The target is a heme-binding protein from Alphaproteobacteria.

Target sequence: MKLKTNLSLDVANNIIDSAIENGREQNLLPLTVVILDSGGKIIASKSEDGSSNMRFEIAYGKAWGALGLGMSSRLIADKMSSRPTFLNALAALSKGKFIPVPGGVLIEDAEGFTIGALGISGDTSEKDEYCAITAIKESGLFPEPAEIDLSLNSSYRSKFY

Starting binder sequence: SEELYQYLKRAFDQFTLEEKKLFIRALYHQYPDHRPIDKPAKDMTEEELNEVMDAFRAVLASQ

Here is the predicted structure of the unmutated complex.
């Protein structure tokens, strides 16, 4: 079987480093960042010093679940929070690789194809997602969701900007 | 295990059509080498989705 690389290791490492830098600029708790290709293979991951032992599984499950359903972990949470039978079945199927809270973001190319997913764990889910979306944009790629959650109040936004 | 398959099958039978499509997509993501119907889940009829779920029995039971 011949495989096509749509998200290179070099690009993936740049995205990870950007996400970690975004977290440092905002003084977040230590992050763990996982990036998957479109087939769910781990391309790369990094854990900052002090990141707790569950952070990889959480970050991975956010990204894996997003690829598995074809939607970000925030959208999964928003659409399916009232459907616990469905969510519990997915958790059992995936053996825990399914974490339906913000911080799992699809990576799209300029043509709109999903080429991977980025998962982050370490601070609040919303701050994890902020780092993911921002890092993908800074790499010249296209996050899904395209924008941070603008329902956050202005005092939260002023802390980051 | 067979218990895993039976749990998932009971839940699946209660899913909406959209949930069945999403669940089969997730099955194909979890087990990419086992594709009983080789097309995207979004394009399947409910009958096809049910057939795929049933065809996963052996794979899920072996877990």
């Amino acid at each position: 079987m011949k495989l096509k690389t749509n998200l290179s290791l070099d690009v993936a490492n740049n995205i990870i480093d950007s996400a970690i830098e975004n977290g440092r600029e905002q003084n977040l708790l230590p992050l763990t960042v996982v990036i998957l290709d479109s087939g769910g293979k781990i391309i790369a991951s990094k854990s900052e010093d002090g990141s707790s032992n569950m952070r990889f599984e959480i970050a991975y499950g956010k990204a894996w679940g997003a690829l598995g359903l074809g939607m970000s972990s925030r959208l999964i949470a928003d659409k399916m929070s009232s459907r616990p039978t469905f969510l519990n079945a997915l958790a059992a199927l995936s053996k825990g690789k399914f974490i339906p809270v913000p911080g799992g973001v699809l990576i799209e190319d300029a043509e709109g194809f999903t080429i991977g997913a980025l998962g982050i764990s370490g601070d609040t889910s919303e701050k994890d997602e902020y780092c993911a979306i921002t890092a993908i944009k800074e790499s010249g790629l296209f996050p899904e969701p395209a924008e941070i959650d603008l329902s956050l109040n202005s005092s939260y936004r002023s802390k980051f900007y | 295990s067979e218990e895993l398959y039976q749990y998932l099958k009971r839940a699946f039978d209660q899913f909406t059509l959209e949930e069945k499509k999403l669940f089969i997509r997730a099955l194909y993501h979890q087990y990419p080498d086992h594709r009983p119907i080789d097309k995207p889940a979004k394009d399947m009829t409910e009958e096809e989705l049910n057939e795929v779920m049933d065809a996963f029995r052996a794979v899920l039971a072996s877990q």

All structures and binding outcomes here were predicted by computation, and none was measured.

## Variant 1

For L22D/R25K, the prediction was much weaker binding than for the starting design, the first reference. In the binder's second helix, D22 gained a salt bridge to target K79 but lost leucine's contact with M71. K25 lost arginine's hydrogen bonds to the target backbone at L67 and G68. The new charge pair apparently could not cover these losses.

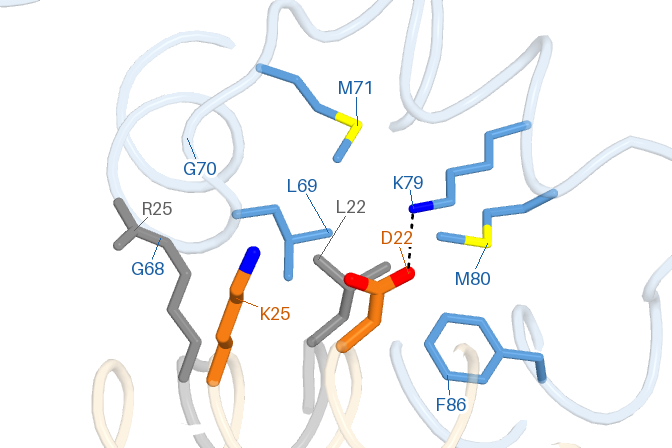
L22D/R25K near target G68, M71, K79 and F86, with old side chains gray, new ones orange and target residues blue. These views use one predicted model apiece and draw its polar contacts as dashes; the discussion ignores those that don't recur across predictions.

## Variant 2

The modelled grip of E19D/Q30E loosened. Binder D19 kept the salt bridge to target R83, and E30 added one to K97 and a hydrogen bond to W64. Elsewhere, binder H29 lost a hydrogen bond to W64, and L22 left M71, which may have offset the gains.

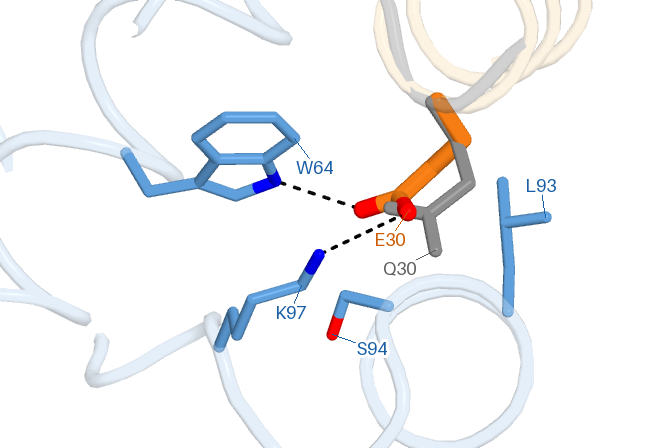
Q30E near target W64, L93, S94 and K97.

## Variant 3

Incorporating L22V/R25K was predicted to reduce affinity sharply. Binder V22 stayed nonpolar, trading target M71 for L69, while K25 again lacked the backbone hydrogen bonds. The repeat cast suspicion on lysine, whose single amino group cannot span carbonyls as arginine's broad guanidinium can.

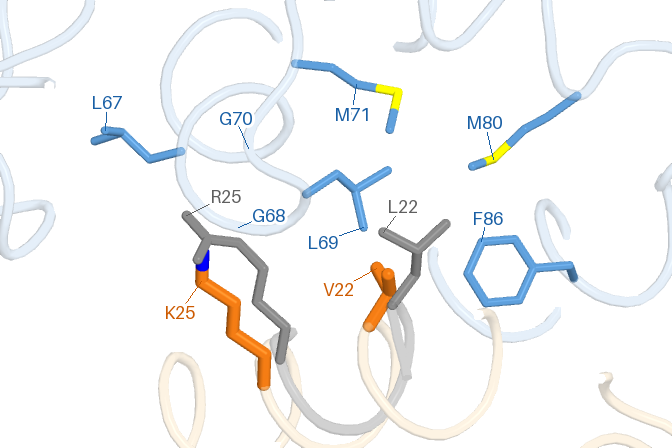
L22V/R25K near target L67, G68, L69, M71 and F86.

## Variant 4

With E18D/R25Q, predicted affinity slipped. Binder position 18 had no lasting target contact before or after. Q25 hydrogen-bonded to the target backbone at G68 and L69, but lost the L67 bond and arginine's packing, suggesting that the shorter amide was only a partial substitute.

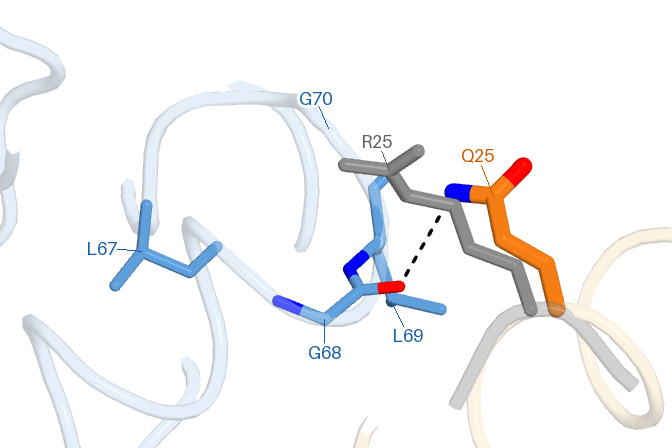
R25Q near target L67, G68, L69 and G70.

## Variant 5

For Q30Y/Y31F, the prediction was weaker binding. Binder Y30 added a hydrogen bond to target W64 and contact with S94, while loop position 31 still only grazed L93. Possibly outweighing this, binder H29 lost a hydrogen bond to W64, and Q63 its bond to K95.

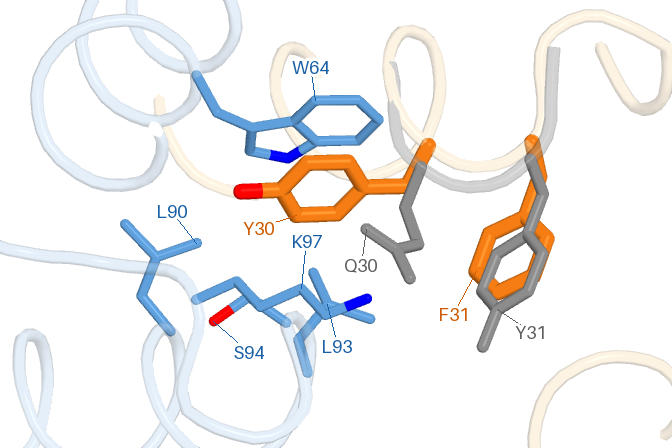
Q30Y/Y31F near target W64, L93 and S94.

## Variant 6

The computed grip of E19D/Q63R loosened greatly. Binder D19 retained its contacts with target R83 and F86. At the binder's C-terminus, R63 lost glutamine's hydrogen bond to target K95 and put a positive charge near that lysine, a plausible liability.

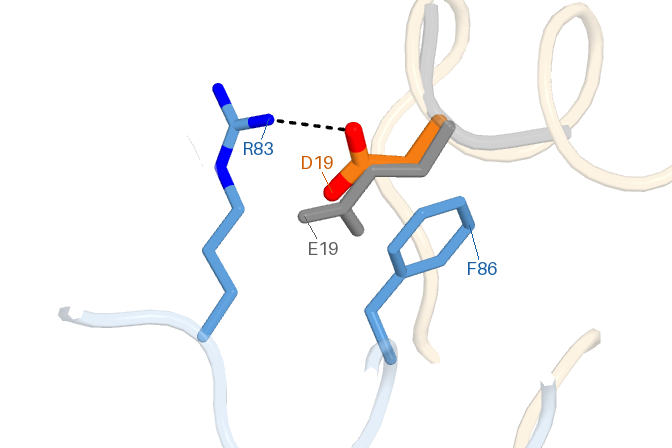
E19D near target R83 and F86.

## Variant 7

Incorporating L8Y/L22F was expected to cut affinity substantially. In the binder's first helix, Y8 hydrogen-bonded to the target backbone at A92 and L93 but lost leucine's contact with A89. F22 exchanged target M71 for L69. Binder H29 and Q30 also lost packing, so the larger rings may have shifted the fit.

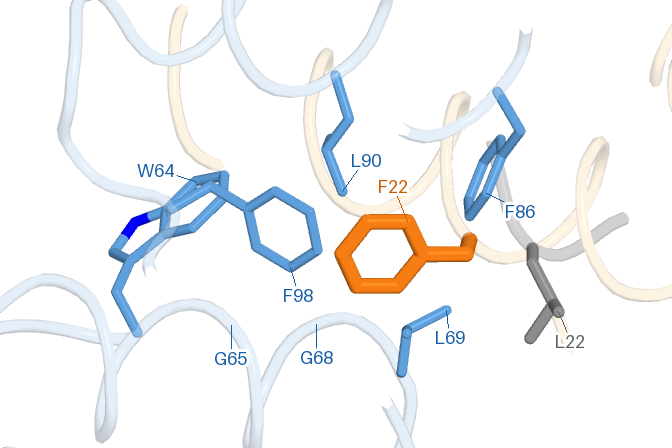
L22F near target G68, L69, F86 and L90.

## Variant 8

With A11I/L27W, modelled affinity fell steeply. Binder I11 pressed against target T85, which alanine had only brushed, and W27 kept leucine's contact with L93. Binder F15 and Q30, however, lost contact with T85 and L93 respectively, hinting that the added bulk displaced neighbours.

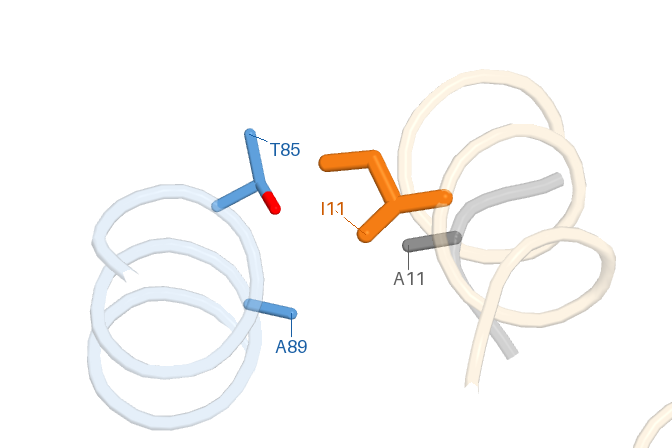
A11I near target T85 and A89.

## Variant 9

For E19D/Y31K, the prediction was far weaker binding. Binder D19 again kept its salt bridge to target R83, and K31 lost only a glancing contact with L93. The contacts did not explain the drop. Every variant carrying E19D fared worse, although none tested it alone.

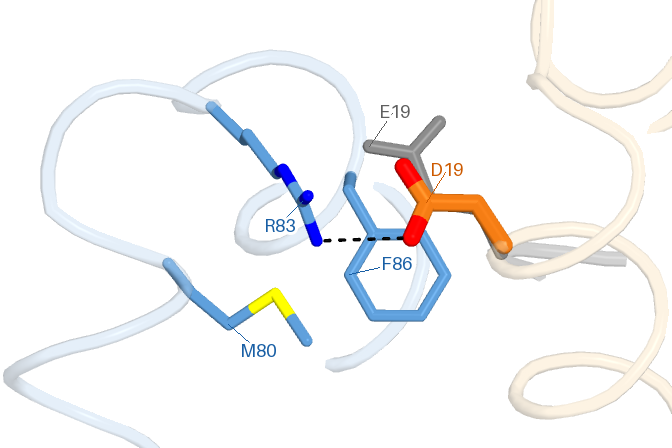
E19D near target M80, R83 and F86.

## Variant 10

The predicted grip of A11S/L60N neither tightened nor loosened appreciably. Binder S11 skimmed target T85 and A89 as alanine had, and N60, in the third helix, gave up a faint contact with L93. These marginal positions seemed to tolerate small polar residues. The starting design remained the reference.

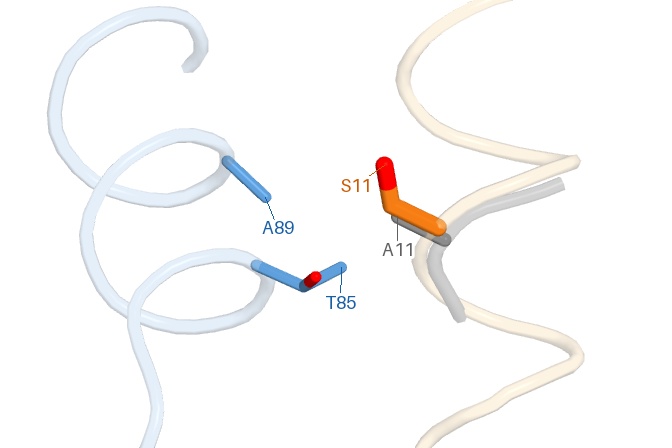
A11S near target T85 and A89.

## Variant 11

Incorporating A26M/L27V was predicted to boost affinity. Binder A26 had scarcely reached target W64, G68, L69, L90 and L93, whereas methionine packed against them all and against F98. The smaller V27 kept its contact with L93. Filling this hydrophobic pocket was the likely benefit, though the edits were not separated. Both were carried into the new reference.

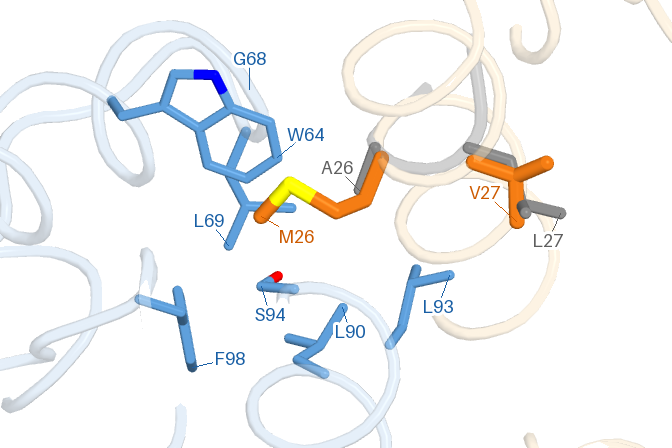
A26M/L27V near target W64, L69, L90, L93 and F98.

## Variant 12

With F23I/Q30F, computed affinity fell sharply, and the complex could not be modelled with confidence. In the reference, binder F23 had covered target F86, A89, L90 and L93, while Q30 had hydrogen-bonded to K97 and the L93 backbone. Losing either the broad ring or the polar amide could have been responsible.

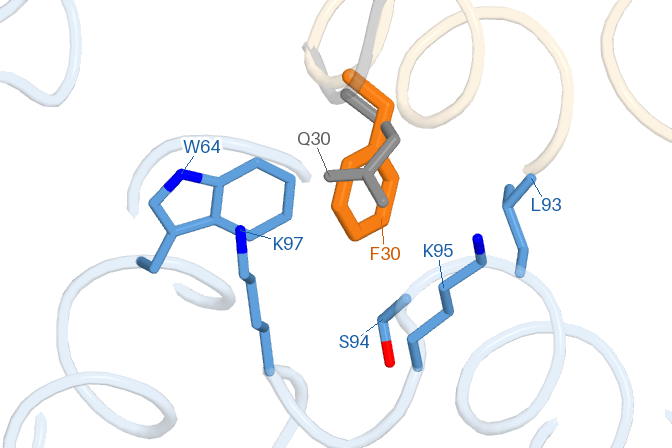
Q30F near target W64, L93, S94 and K97.

## Variant 13

For E19R/M26I, the prediction was much weaker binding. Binder R19 replaced the salt bridge to target R83 with neighbouring like charges. The shorter, branched I26 no longer reached target W64 or F98. Repulsion and a less well filled pocket probably both contributed.

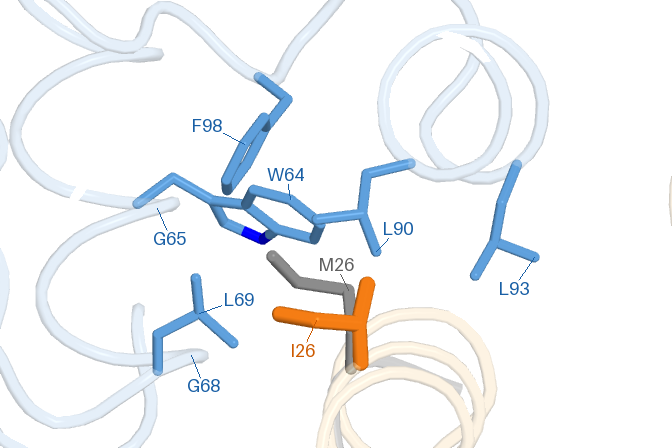
M26I near target W64, L69, L90, L93 and F98.

## Variant 14

The modelled grip of F15M/E19P loosened. Binder loop residue M15 touched target F86 as phenylalanine had. P19 also kept its contact with F86 but could form no salt bridge to R83, the most evident cost.

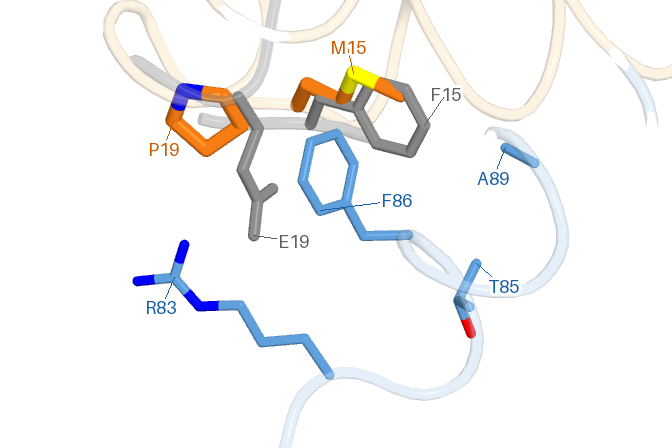
F15M/E19P near target R83, T85 and F86.

## Variant 15

Incorporating M26F/H29F was predicted to raise affinity. Binder F26 kept methionine's contacts and added target G65 and S94. F29 surrendered histidine's hydrogen bonds to W64 but retained its packing and extended to target loop residues G39 and G40. Flat rings can lie close against glycines, so broader packing plausibly outweighed the lost bonds. The pair was kept in the new reference.

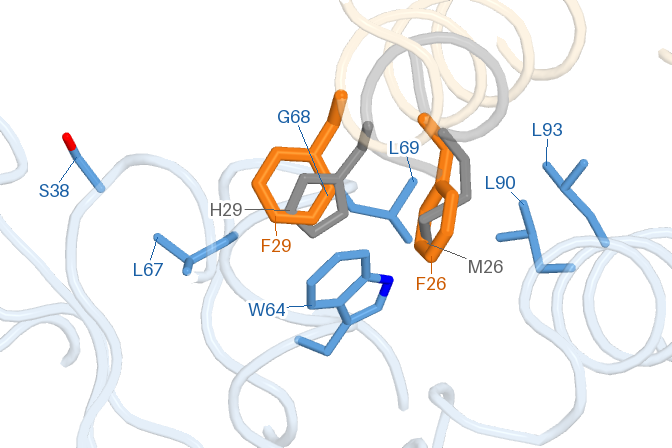
M26F/H29F near target S38, W64, G68, L90 and L93.

## Variant 16

With F23L/F26L, expected affinity dropped steeply. Binder L23 held on to target L90 but lost A89 and L93, while L26 lost G65, L69, S94 and F98. Both positions stayed hydrophobic, which suggested that size and shape mattered too.

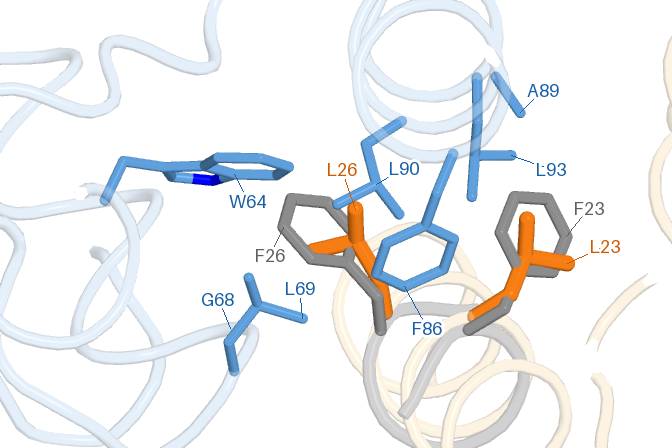
F23L/F26L near target W64, L69, A89, L90 and L93.

## Variant 17

For A11V/L22I, the prediction was weaker binding. Binder V11 packed against target T85 while F15 lost that contact, echoing A11I. I22 exchanged target M71 for M80. Every replacement of L22 had lost M71, though always alongside another edit. The reference was retained.

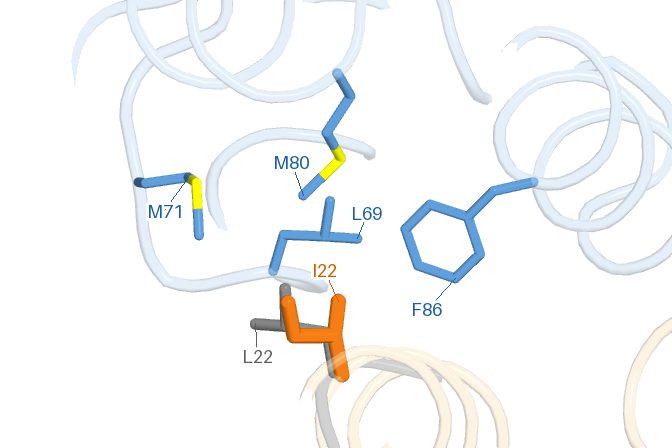
L22I near target L69, M71, M80 and F86.

## What the target favored

The best design was variant 15, which differed from the start by A26F/L27V/H29F and was predicted to bind far better, with a confidently modelled interface.

Final binder sequence: SEELYQYLKRAFDQFTLEEKKLFIRFVYFQYPDHRPIDKPAKDMTEEELNEVMDAFRAVLASQ

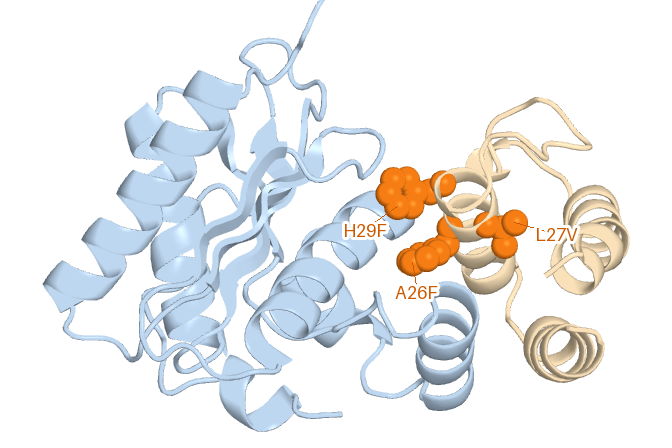
The final complex, with the target pale blue, the binder pale orange and side chains that differ from the start as orange spheres.

The predictions favored a binder whose second helix laid large hydrophobic side chains against the target. Phenylalanine at binder position 26 filled the pocket lined by target W64, L69, L90, L93 and F98. It was flanked by binder F23 on target A89, L90 and L93, and by binder F29 on target W64 and the nearby glycines. Leucine suited binder position 22, beside target M71 and F86, and valine sufficed at 27. Binder L8 and F15 extended the packing along target T85 to L93.

Around this core, the predictions favored glutamate at binder position 19 for target R83, arginine at 25 for the target backbone from L67 to L69, and glutamine at 30 for target W64 and the L93 backbone.

Because edits came in pairs, these preferences remained inferences. The models argued against shrinking binder residues 23 and 26, lysine at 25, branched bulk at 11, and positive charges facing target R83 or K95. An added salt bridge or hydrogen bond did not guarantee a gain, and both predicted improvements came with fuller packing of the pocket beside target W64.